# Substitutions in a nanobody against a peptidylprolyl isomerase

The target was a peptidylprolyl isomerase from *Diacronema lutheri*, possibly a single domain of the protein.

Target sequence: MGEDTAAAAPAAEPPGGGVTHEIVRPGNGVTRPRVGSLVTVHYVGTLRSSGKTFDTSRTAGKKPISFRIGEDQVIRGCEIGVLRMSLGERALLTIPSRLGYGDAGGGGGIVPPNADLVFDVELLEIEGRSVAAIGRYEAEVRKWATTKLDAFDADDKFRAKRLREHGTRDGYAAFLDAKVREKLSAVPMHKVGGA

Starting nanobody, numbered sequentially rather than by an antibody scheme: QVQLVESGGGLVQPGGSLRLSCVASGFTFSTYGMNWFRQAPGKEREFVAGVLLGFGSTYYADSVKGRFTVSRDDAKNTVYLQMNSLKPEDTGVYYCKREKYGDPPALWGQGTQVTVSS

The two are predicted to dock like this:
């Protein structure tokens, strides 16, 4: 099931939006960017036909790059691919030329006309939250959920209330898991432009 | 006014250096790649150097590789071409051009003359 969908008017995109996605290392599975998100990535862009690298952030002296999804700051294939990634994920994105540099190519011929591309992308941050920062927050959120479930097992009045609200211990545990996922998927808007 | 304005050209002896600037106005500079072209008398414009959109990689024509360096400063809406070890063959009018996916109409600067002569 798709997450939040744009307005009902747009035609449905094909699965994957025309970009083939191969996970190299899974992300956390819950924290995902959206259109408008500021993301920070490492990447290696290669020509599919030859394997030749035409662009990368991973050479000595270079740093990860940041861009805002939906603002034409990178090729459309990269926007499509990154929207499907979760924080910490590394993926190979195979991008057809129409979602890359098209018939014109780019960079004075460094990317030839009609070139299909492969991007090895690592999603490092979403809205300023790194894997490390999310990891610490995740630990706190999961401890909160464990504390609630421990209280359920230990406190008769607390348990009775939660059984009335959720039916079973498993129902309460599922509710707590959903709250954990909700807390971890949130992108804190109050951190735009700051720490 | 959407425009690109080159400057920094001039007369220089072989082996000399020049630094060209191209100042952009009227559009969101950071969302475009930027390329330098040159045109010698009686010849067509040819690619010299550029900065690829999005990721910032630079690329160069073989004839200038190792001698020219392109860079950009998004805060100043400016792309630069540092030209070292200049040769008479580098003589021409140098133009900057913006580049974007989806191929919007071309936008060229007016050009700046570079003359390399003894």
């Amino acid at each position: 099931m798709g997450e939040d969908t744009a307005a009902a008017a747009p035609a449905a995109e094909p699965p994957g939006g025309g970009v083939t996605h191969e996970i190299v290392r899974p992300g956390n599975g819950v924290t995902r960017p959206r259109v408008g998100s500021l993301v920070t990535v490492h990447y290696v862009g290669t020509l599919r036909s030859s394997g030749k690298t035409f662009d990368t952030s991973r050479t000595a002296g270079k740093k990860p790059i940041s861009f805002r999804i939906g603002e034409d700051q990178v090729i459309r294939g990269c926007e499509i691919g990154v929207l499907r990634m979760s924080l910490g994920e590394r993926a190979l994105l195979t991008i057809p030329s129409r979602l890359g540099y098209g018939d014109a190519g780019g960079g004075g011929g460094i990317v030839p006309p009609n070139a299909d591309l492969v991007f090895d992308v690592e999603l490092l941050e979403i809205e300023g939250r790194s894997v490390a920062a999310i990891g610490r927050y995740e630990a706190e959120v999961r401890k909160w959920a464990t504390t609630k479930l421990d209280a359920f097992d230990a406190d008769d009045k607390f348990r009775a209330k939660r059984l009335r609200e959720h039916g079973t211990r498993d129902g309460y545990a599922a509710f707590l898991d959903a709250k954990v996922r909700e807390k971890l998927s949130a992108v804190p808007m109050h951190k735009v432009g700051g720490a | 006014q959407v425009q690109l304005v080159e400057s920094g050209g001039g007369l220089v002896q072989p082996g000399g250096s020049l630094r060209l600037s191209c100042v952009a106005s009227g559009f969101t500079f950071s969302t475009y790649g930027m390329n330098w072209f040159r045109q010698a008398p009686g010849k067509e414009r040819e690619f010299v150097a550029g900065v690829l959109l999005g990721f910032g990689s630079t690329y160069y024509a073989d004839s200038v590789k190792g001698r020219f360096t392109v860079s950009r400063d998004d805060a100043k809406n400016t792309v630069y071409l540092q030209m070292n070890s200049l040769k008479p063959e580098d003589t021409g009018v140098y133009y900057c051009k913006r580049e974007k996916y989806g191929d919007p109409p071309a936008l060229w600067g007016q050009g700046t003359q570079v003359t390399v002569s003894s």

All structures and binding effects described here were calculated, and only experiments could confirm them.

## Design 1

Changing glycine 56 to serine and glutamate 99 to histidine weakened the modelled interaction, so the starting nanobody remained the working design. Gly56, in CDR2, had only grazed target Asp55, while Glu99, in CDR3, had rested against target Gly106. The variant had no reliable predicted pose. Lost loop flexibility or a poorly fitting histidine ring could have been responsible.

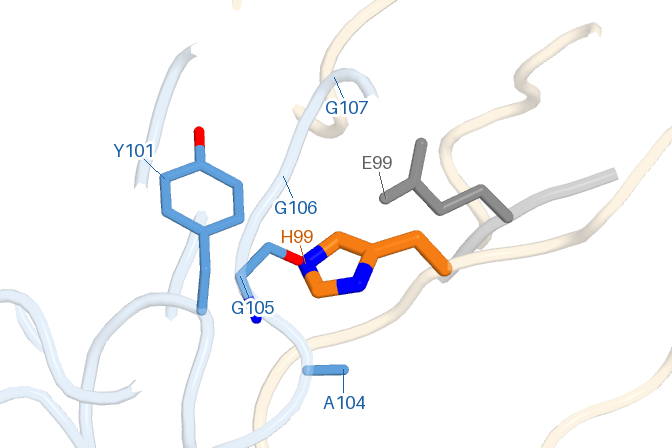
Glutamate 99 to histidine near target Tyr101 and Ala104 to Gly107, with the old side chain gray, the new one orange and target residues blue. Here and below, any dashes link polar atoms that lie close in one sampled model; the discussion ignores those that don't recur across predictions.

## Design 2

The substitution of phenylalanine 55 to tyrosine was computed to be unfavorable. The CDR2 phenylalanine had occupied a largely hydrophobic pocket formed by target Tyr43, Ile65, Val74, Cys78 and Phe119. With one hydroxyl added, the nanobody could no longer be placed reliably, suggesting that the pocket lacked room or a hydrogen-bonding partner for that group.

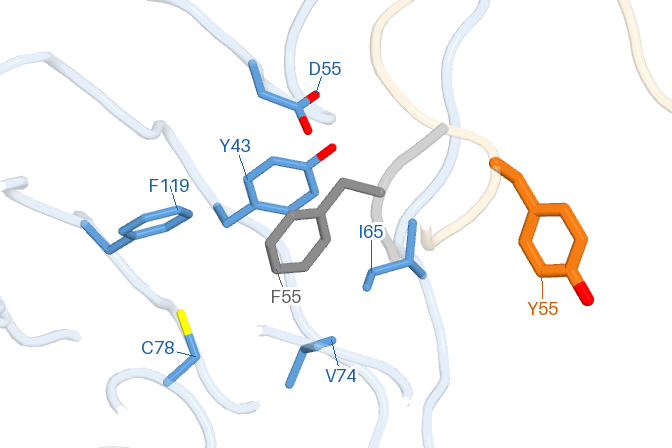
Phenylalanine 55 to tyrosine, overlaid on the earlier pose, with target Tyr43, Ile65, Val74, Cys78 and Phe119.

## Design 3

With phenylalanine 55 to proline and serine 57 to valine, the modelled interaction became weaker. No dependable pose emerged. Proline removed the pocket-filling ring and restricts the backbone, while valine lacks the hydroxyl through which Ser57, also in CDR2, could hydrogen-bond to target Asp55. Either loss may have mattered.

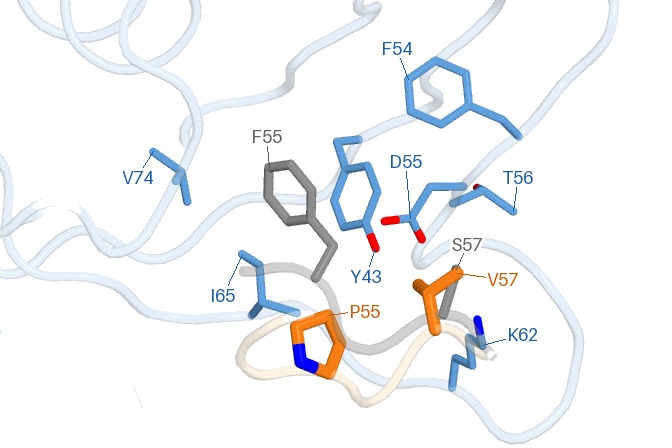
Phenylalanine 55 to proline and serine 57 to valine, overlaid on the earlier pose, with target Tyr43, Asp55, Ile65 and Val74.

## Design 4

Tyrosine 59 to serine, together with lysine 100 to leucine, gave a weaker modelled interaction. Tyr59 in CDR2 had lain against target Gly107 and Ile110, a surface that serine is probably too small to cover. Lys100 in CDR3 had only brushed target Asp72. The new binding geometry was uncertain, and the two effects could not be separated.

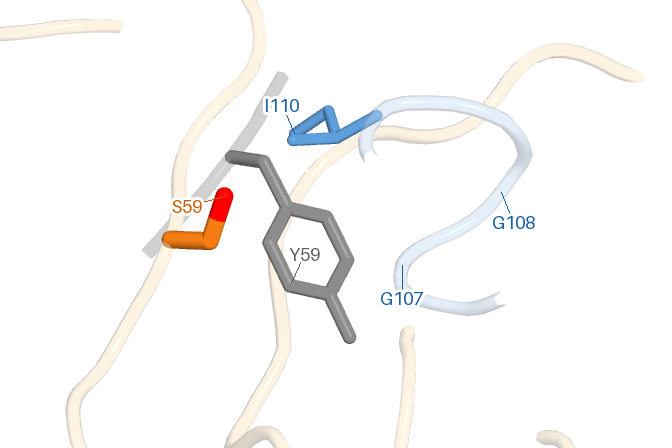
Tyrosine 59 to serine beside target Gly107, Gly108 and Ile110.

## Design 5

The pairing of threonine 31 to asparagine with phenylalanine 55 to glutamate was computed to be unfavorable. Thr31 in CDR1 had made only marginal contact with target Glu71 and Asp72. Although no trustworthy pose was available, the likelier cause lay at position 55, since burying a carboxylate among nonpolar side chains is costly.

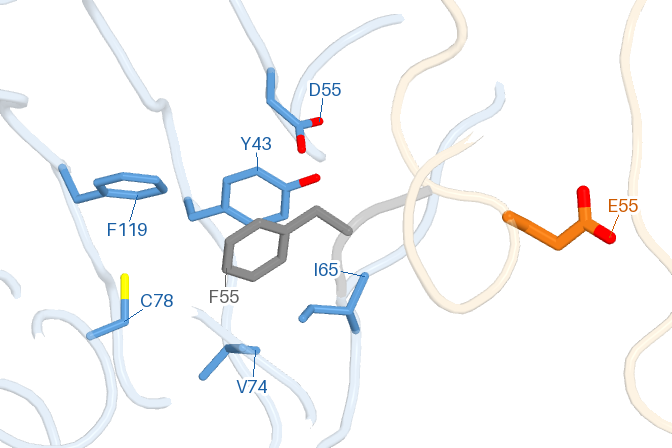
Phenylalanine 55 to glutamate, overlaid on the earlier pose, with target Tyr43, Ile65, Val74, Cys78 and Phe119.

## Design 6

The modelled interaction weakened when leucine 52 to glutamate was combined with tyrosine 101 to arginine. Leu52 in CDR2 had nestled against target Phe54, Asp55, Tyr101 and Gly106, and the nanobody's own Tyr101, in CDR3, had contacted target Tyr101. The variant's placement was unresolved, but charged side chains plausibly suited these partly aromatic surfaces less well.

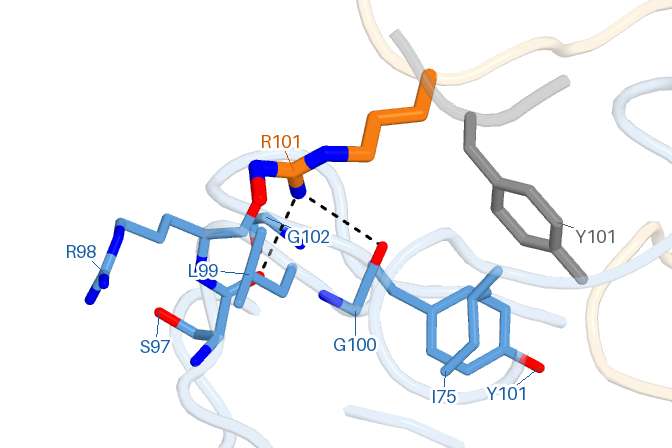
Nanobody tyrosine 101 to arginine near target Ile75 and Ser97 to Gly102.

## Design 7

Leucine 53 to lysine made the modelled interaction much stronger, and this variant became the working design. The CDR2 leucine had scarcely reached target Asp72 and Tyr101. Lysine hydrogen-bonded to the backbone of target Asp72, lay against target Ile75 and used its own backbone to bond with target Tyr101. Its long hydrocarbon stem and charged tip apparently suited a site with both nonpolar and polar partners.

Contacts in CDR3 shifted too. Lys100 gained a salt bridge to target Asp103 and contact with target Ala104, while nanobody Tyr101 traded its contact with target Tyr101 for a hydrogen bond to the backbone of target Arg76.

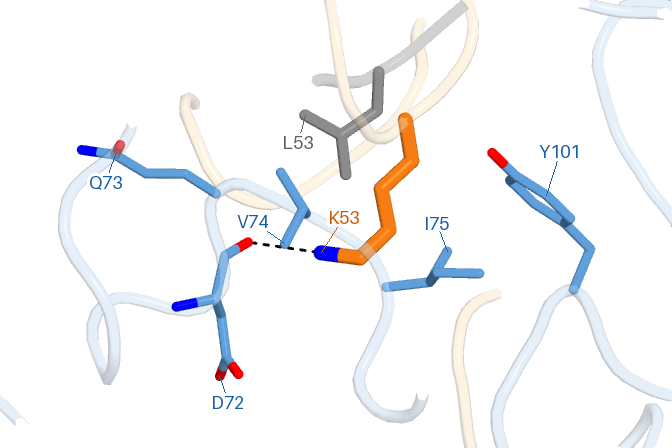
Leucine 53 to lysine with target Asp72, Gln73, Val74, Ile75 and Tyr101.

## Design 8

Changing phenylalanine 55 to valine was computed to be strongly unfavorable. In the working design, the ring had touched target Tyr43, Ile65, Phe67, Val74 and Phe119, whereas the variant had no reliable pose. Valine is nonpolar but short, so hydrophobicity alone seemed insufficient without the bulk to fill the pocket.

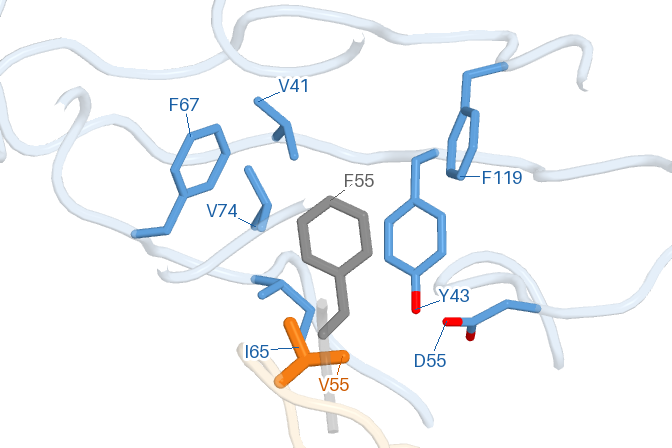
Phenylalanine 55 to valine, overlaid on the earlier pose, with target Tyr43, Ile65, Phe67, Val74 and Phe119.

## Design 9

A much weaker modelled interaction followed from leucine 52 to serine and phenylalanine 55 to tryptophan. The complex could not be modelled with confidence. Serine probably gave up the leucine's packing against target Phe54, Tyr101 and Gly106, and tryptophan may have overfilled the pocket, but neither was tested alone.

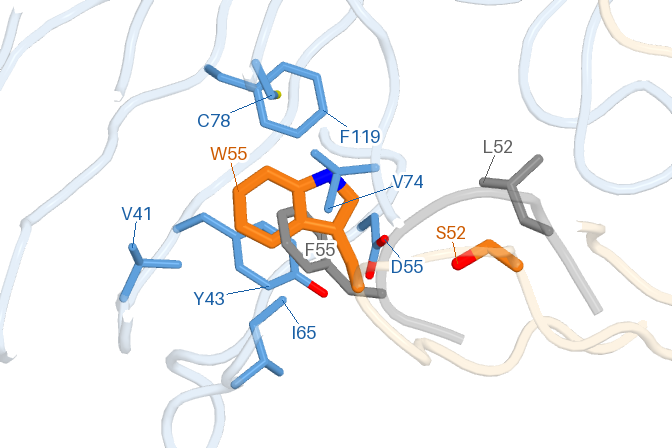
Phenylalanine 55 to tryptophan and leucine 52 to serine, with target Val41, Tyr43, Ile65, Val74 and Phe119.

## Design 10

Phenylalanine 29 to valine and aspartate 103 to arginine were jointly computed to be favorable, and both entered the working design. Neither position, in CDR1 and CDR3 respectively, contacted the target consistently before or after. Elsewhere, nanobody Gly54 gained a backbone-to-backbone hydrogen bond with target Gln73. The effect may have been indirect, as local contacts did not explain it.

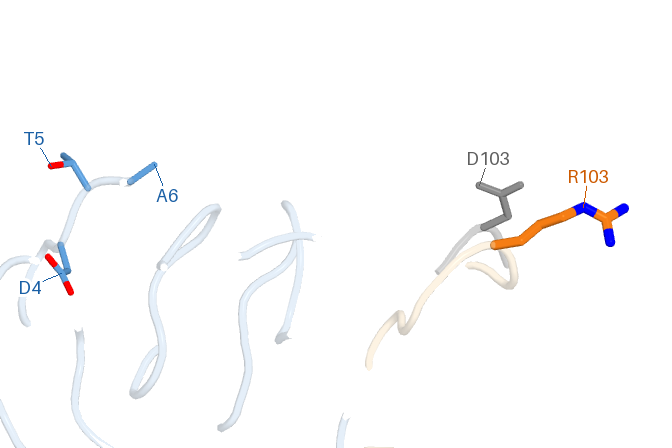
Nanobody aspartate 103 to arginine, with target Asp4, Thr5 and Ala6.

## Design 11

Phenylalanine 55 to asparagine with tyrosine 59 to glutamine greatly weakened the modelled interaction. Tyr59 had been hydrogen-bonding to the backbone of target Phe54 and resting on target Ile110, while Phe55 filled its pocket. Exchanging both rings for polar amides presumably sacrificed much nonpolar contact, and no credible pose remained.

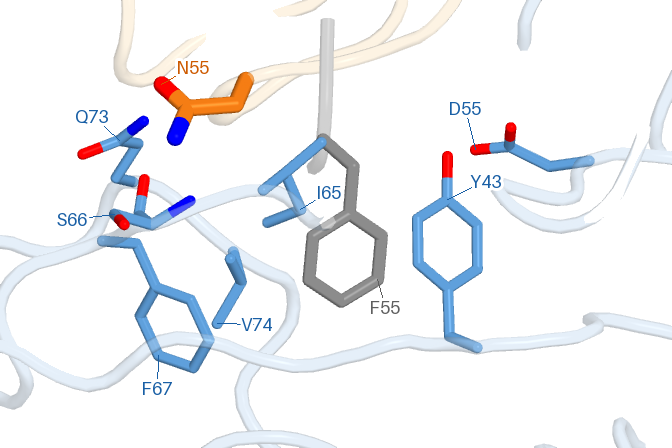
Phenylalanine 55 to asparagine, overlaid on the earlier pose, with target Tyr43, Ile65, Phe67 and Val74.

## Design 12

Serine 30 to histidine plus tyrosine 101 to leucine was computed to be markedly unfavorable. Position 30, in CDR1, stayed peripheral, skimming target Glu71 and Asp72 instead of Asp72 and Gln73. Nanobody Tyr101 had packed against target Ile75 and bonded to the backbone of target Arg76, but leucine held no lasting contact.

A salt bridge from Lys53 to target Asp72 also disappeared, as did the bond from Gly54 to target Gln73. The tyrosine may thus have helped seat CDR2, although a histidine effect could not be excluded.

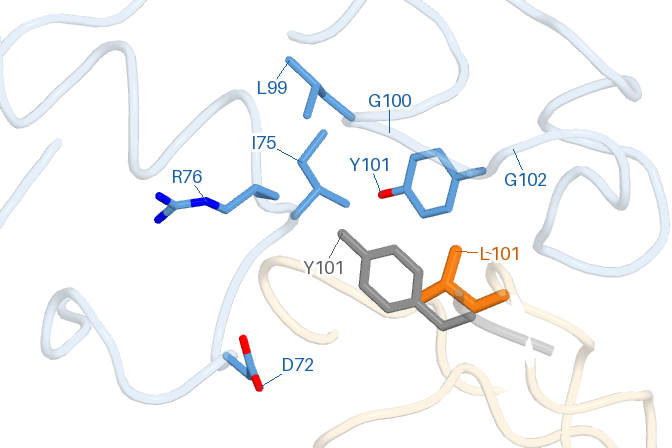
Nanobody tyrosine 101 to leucine near target Asp72, Ile75, Arg76 and Tyr101.

## Design 13

The modelled interaction grew stronger with glutamate 99 to aspartate and proline 104 to alanine, and both were carried into the working design. Glu99 had touched target Gly106 and hydrogen-bonded to the backbones of Gly107 and Gly108, whereas aspartate kept only the Gly107 bond. Position 104, in CDR3, had no persistent contact in either form, and Lys53 gained packing against target Gln73. These changes did not clearly explain the gain, though a shorter acid or a freer backbone might have helped CDR3 settle.

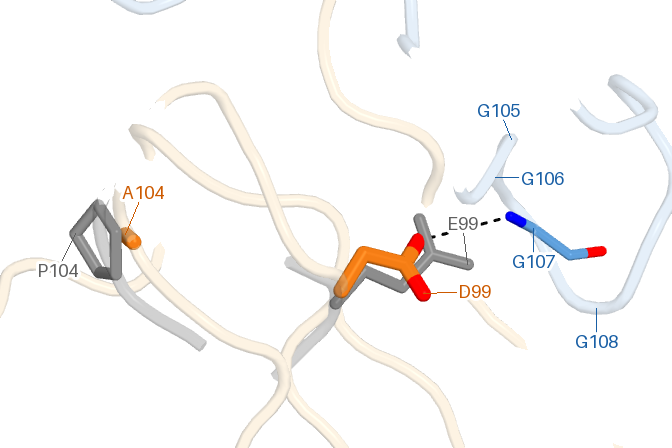
Glutamate 99 to aspartate and proline 104 to alanine, with target Gly105 to Gly108.

## Design 14

Combining aspartate 99 to threonine with lysine 100 to aspartate left the modelled interaction far weaker. The pose became indeterminate. Threonine removed the carboxylate that had bonded to the backbone of target Gly107. Lys100 had touched target Ala104 and paired with target Asp103, so reversing its charge probably replaced attraction with repulsion.

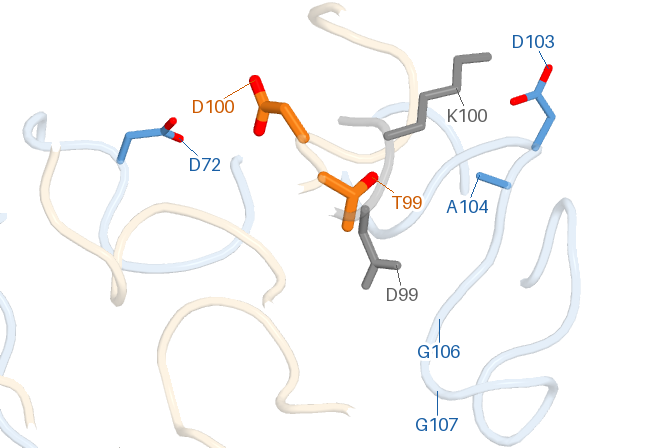
Aspartate 99 to threonine and lysine 100 to aspartate, with target Asp103, Ala104, Gly106 and Gly107.

## Design 15

On its own, lysine 53 to valine was computed to be highly unfavorable. Lysine had formed a salt bridge and a hydrogen bond with target Asp72, packed against Gln73 and Ile75, and bonded through its backbone to target Tyr101. No convincing pose was found with valine, which, like the original leucine, lacks the reach and charge that this site appeared to reward.

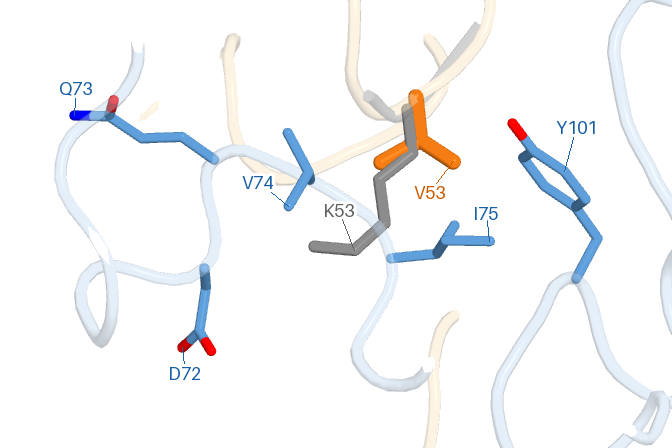
Lysine 53 to valine with target Asp72, Gln73, Val74, Ile75 and Tyr101.

## What the predictions favored

Design 13 was the best overall, with a confidently predicted interface and a much stronger modelled interaction than the starting nanobody. It carried Val29, Lys53, Asp99, Arg103 and Ala104.

Final sequence: QVQLVESGGGLVQPGGSLRLSCVASGFTVSTYGMNWFRQAPGKEREFVAGVLKGFGSTYYADSVKGRFTVSRDDAKNTVYLQMNSLKPEDTGVYYCKRDKYGRAPALWGQGTQVTVSS

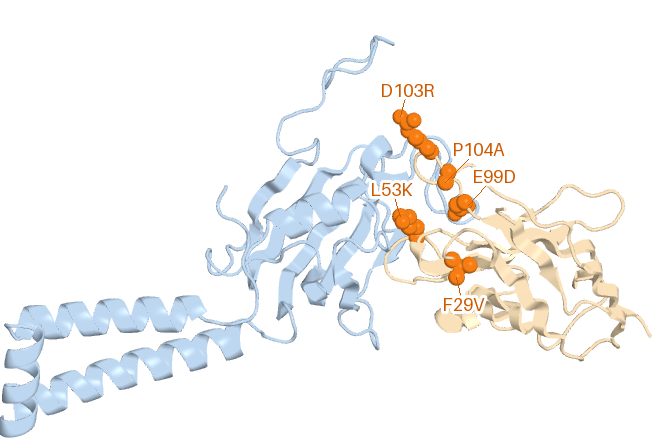
The final complex, with the target pale blue, the nanobody pale orange and side chains that differ from the start as orange spheres.

The predictions favored a CDR2 with phenylalanine at position 55 in the target's hydrophobic pocket and a long, positive side chain at 53 beside target Asp72. Single substitutions supported both choices. Around them, nonpolar Leu52 covered target Phe54 and Tyr101, Gly54 bonded to target Gln73, Ser57 bonded to target Tyr43 and Asp55, and aromatic Tyr59 lay on target Ile110. Framework Phe47 rested against target Gly107 and Gly108.

In CDR3, on evidence from paired substitutions, the predictions favored an acid at 99 for the target's glycine-rich loop, lysine at 100 opposite target Asp103, and tyrosine at 101 against target Ile75 and Arg76. They argued against making position 55 smaller, larger or more polar, placing a short hydrophobic residue at 53, removing the rings at 59 and 101, or presenting negative charge to target Asp103.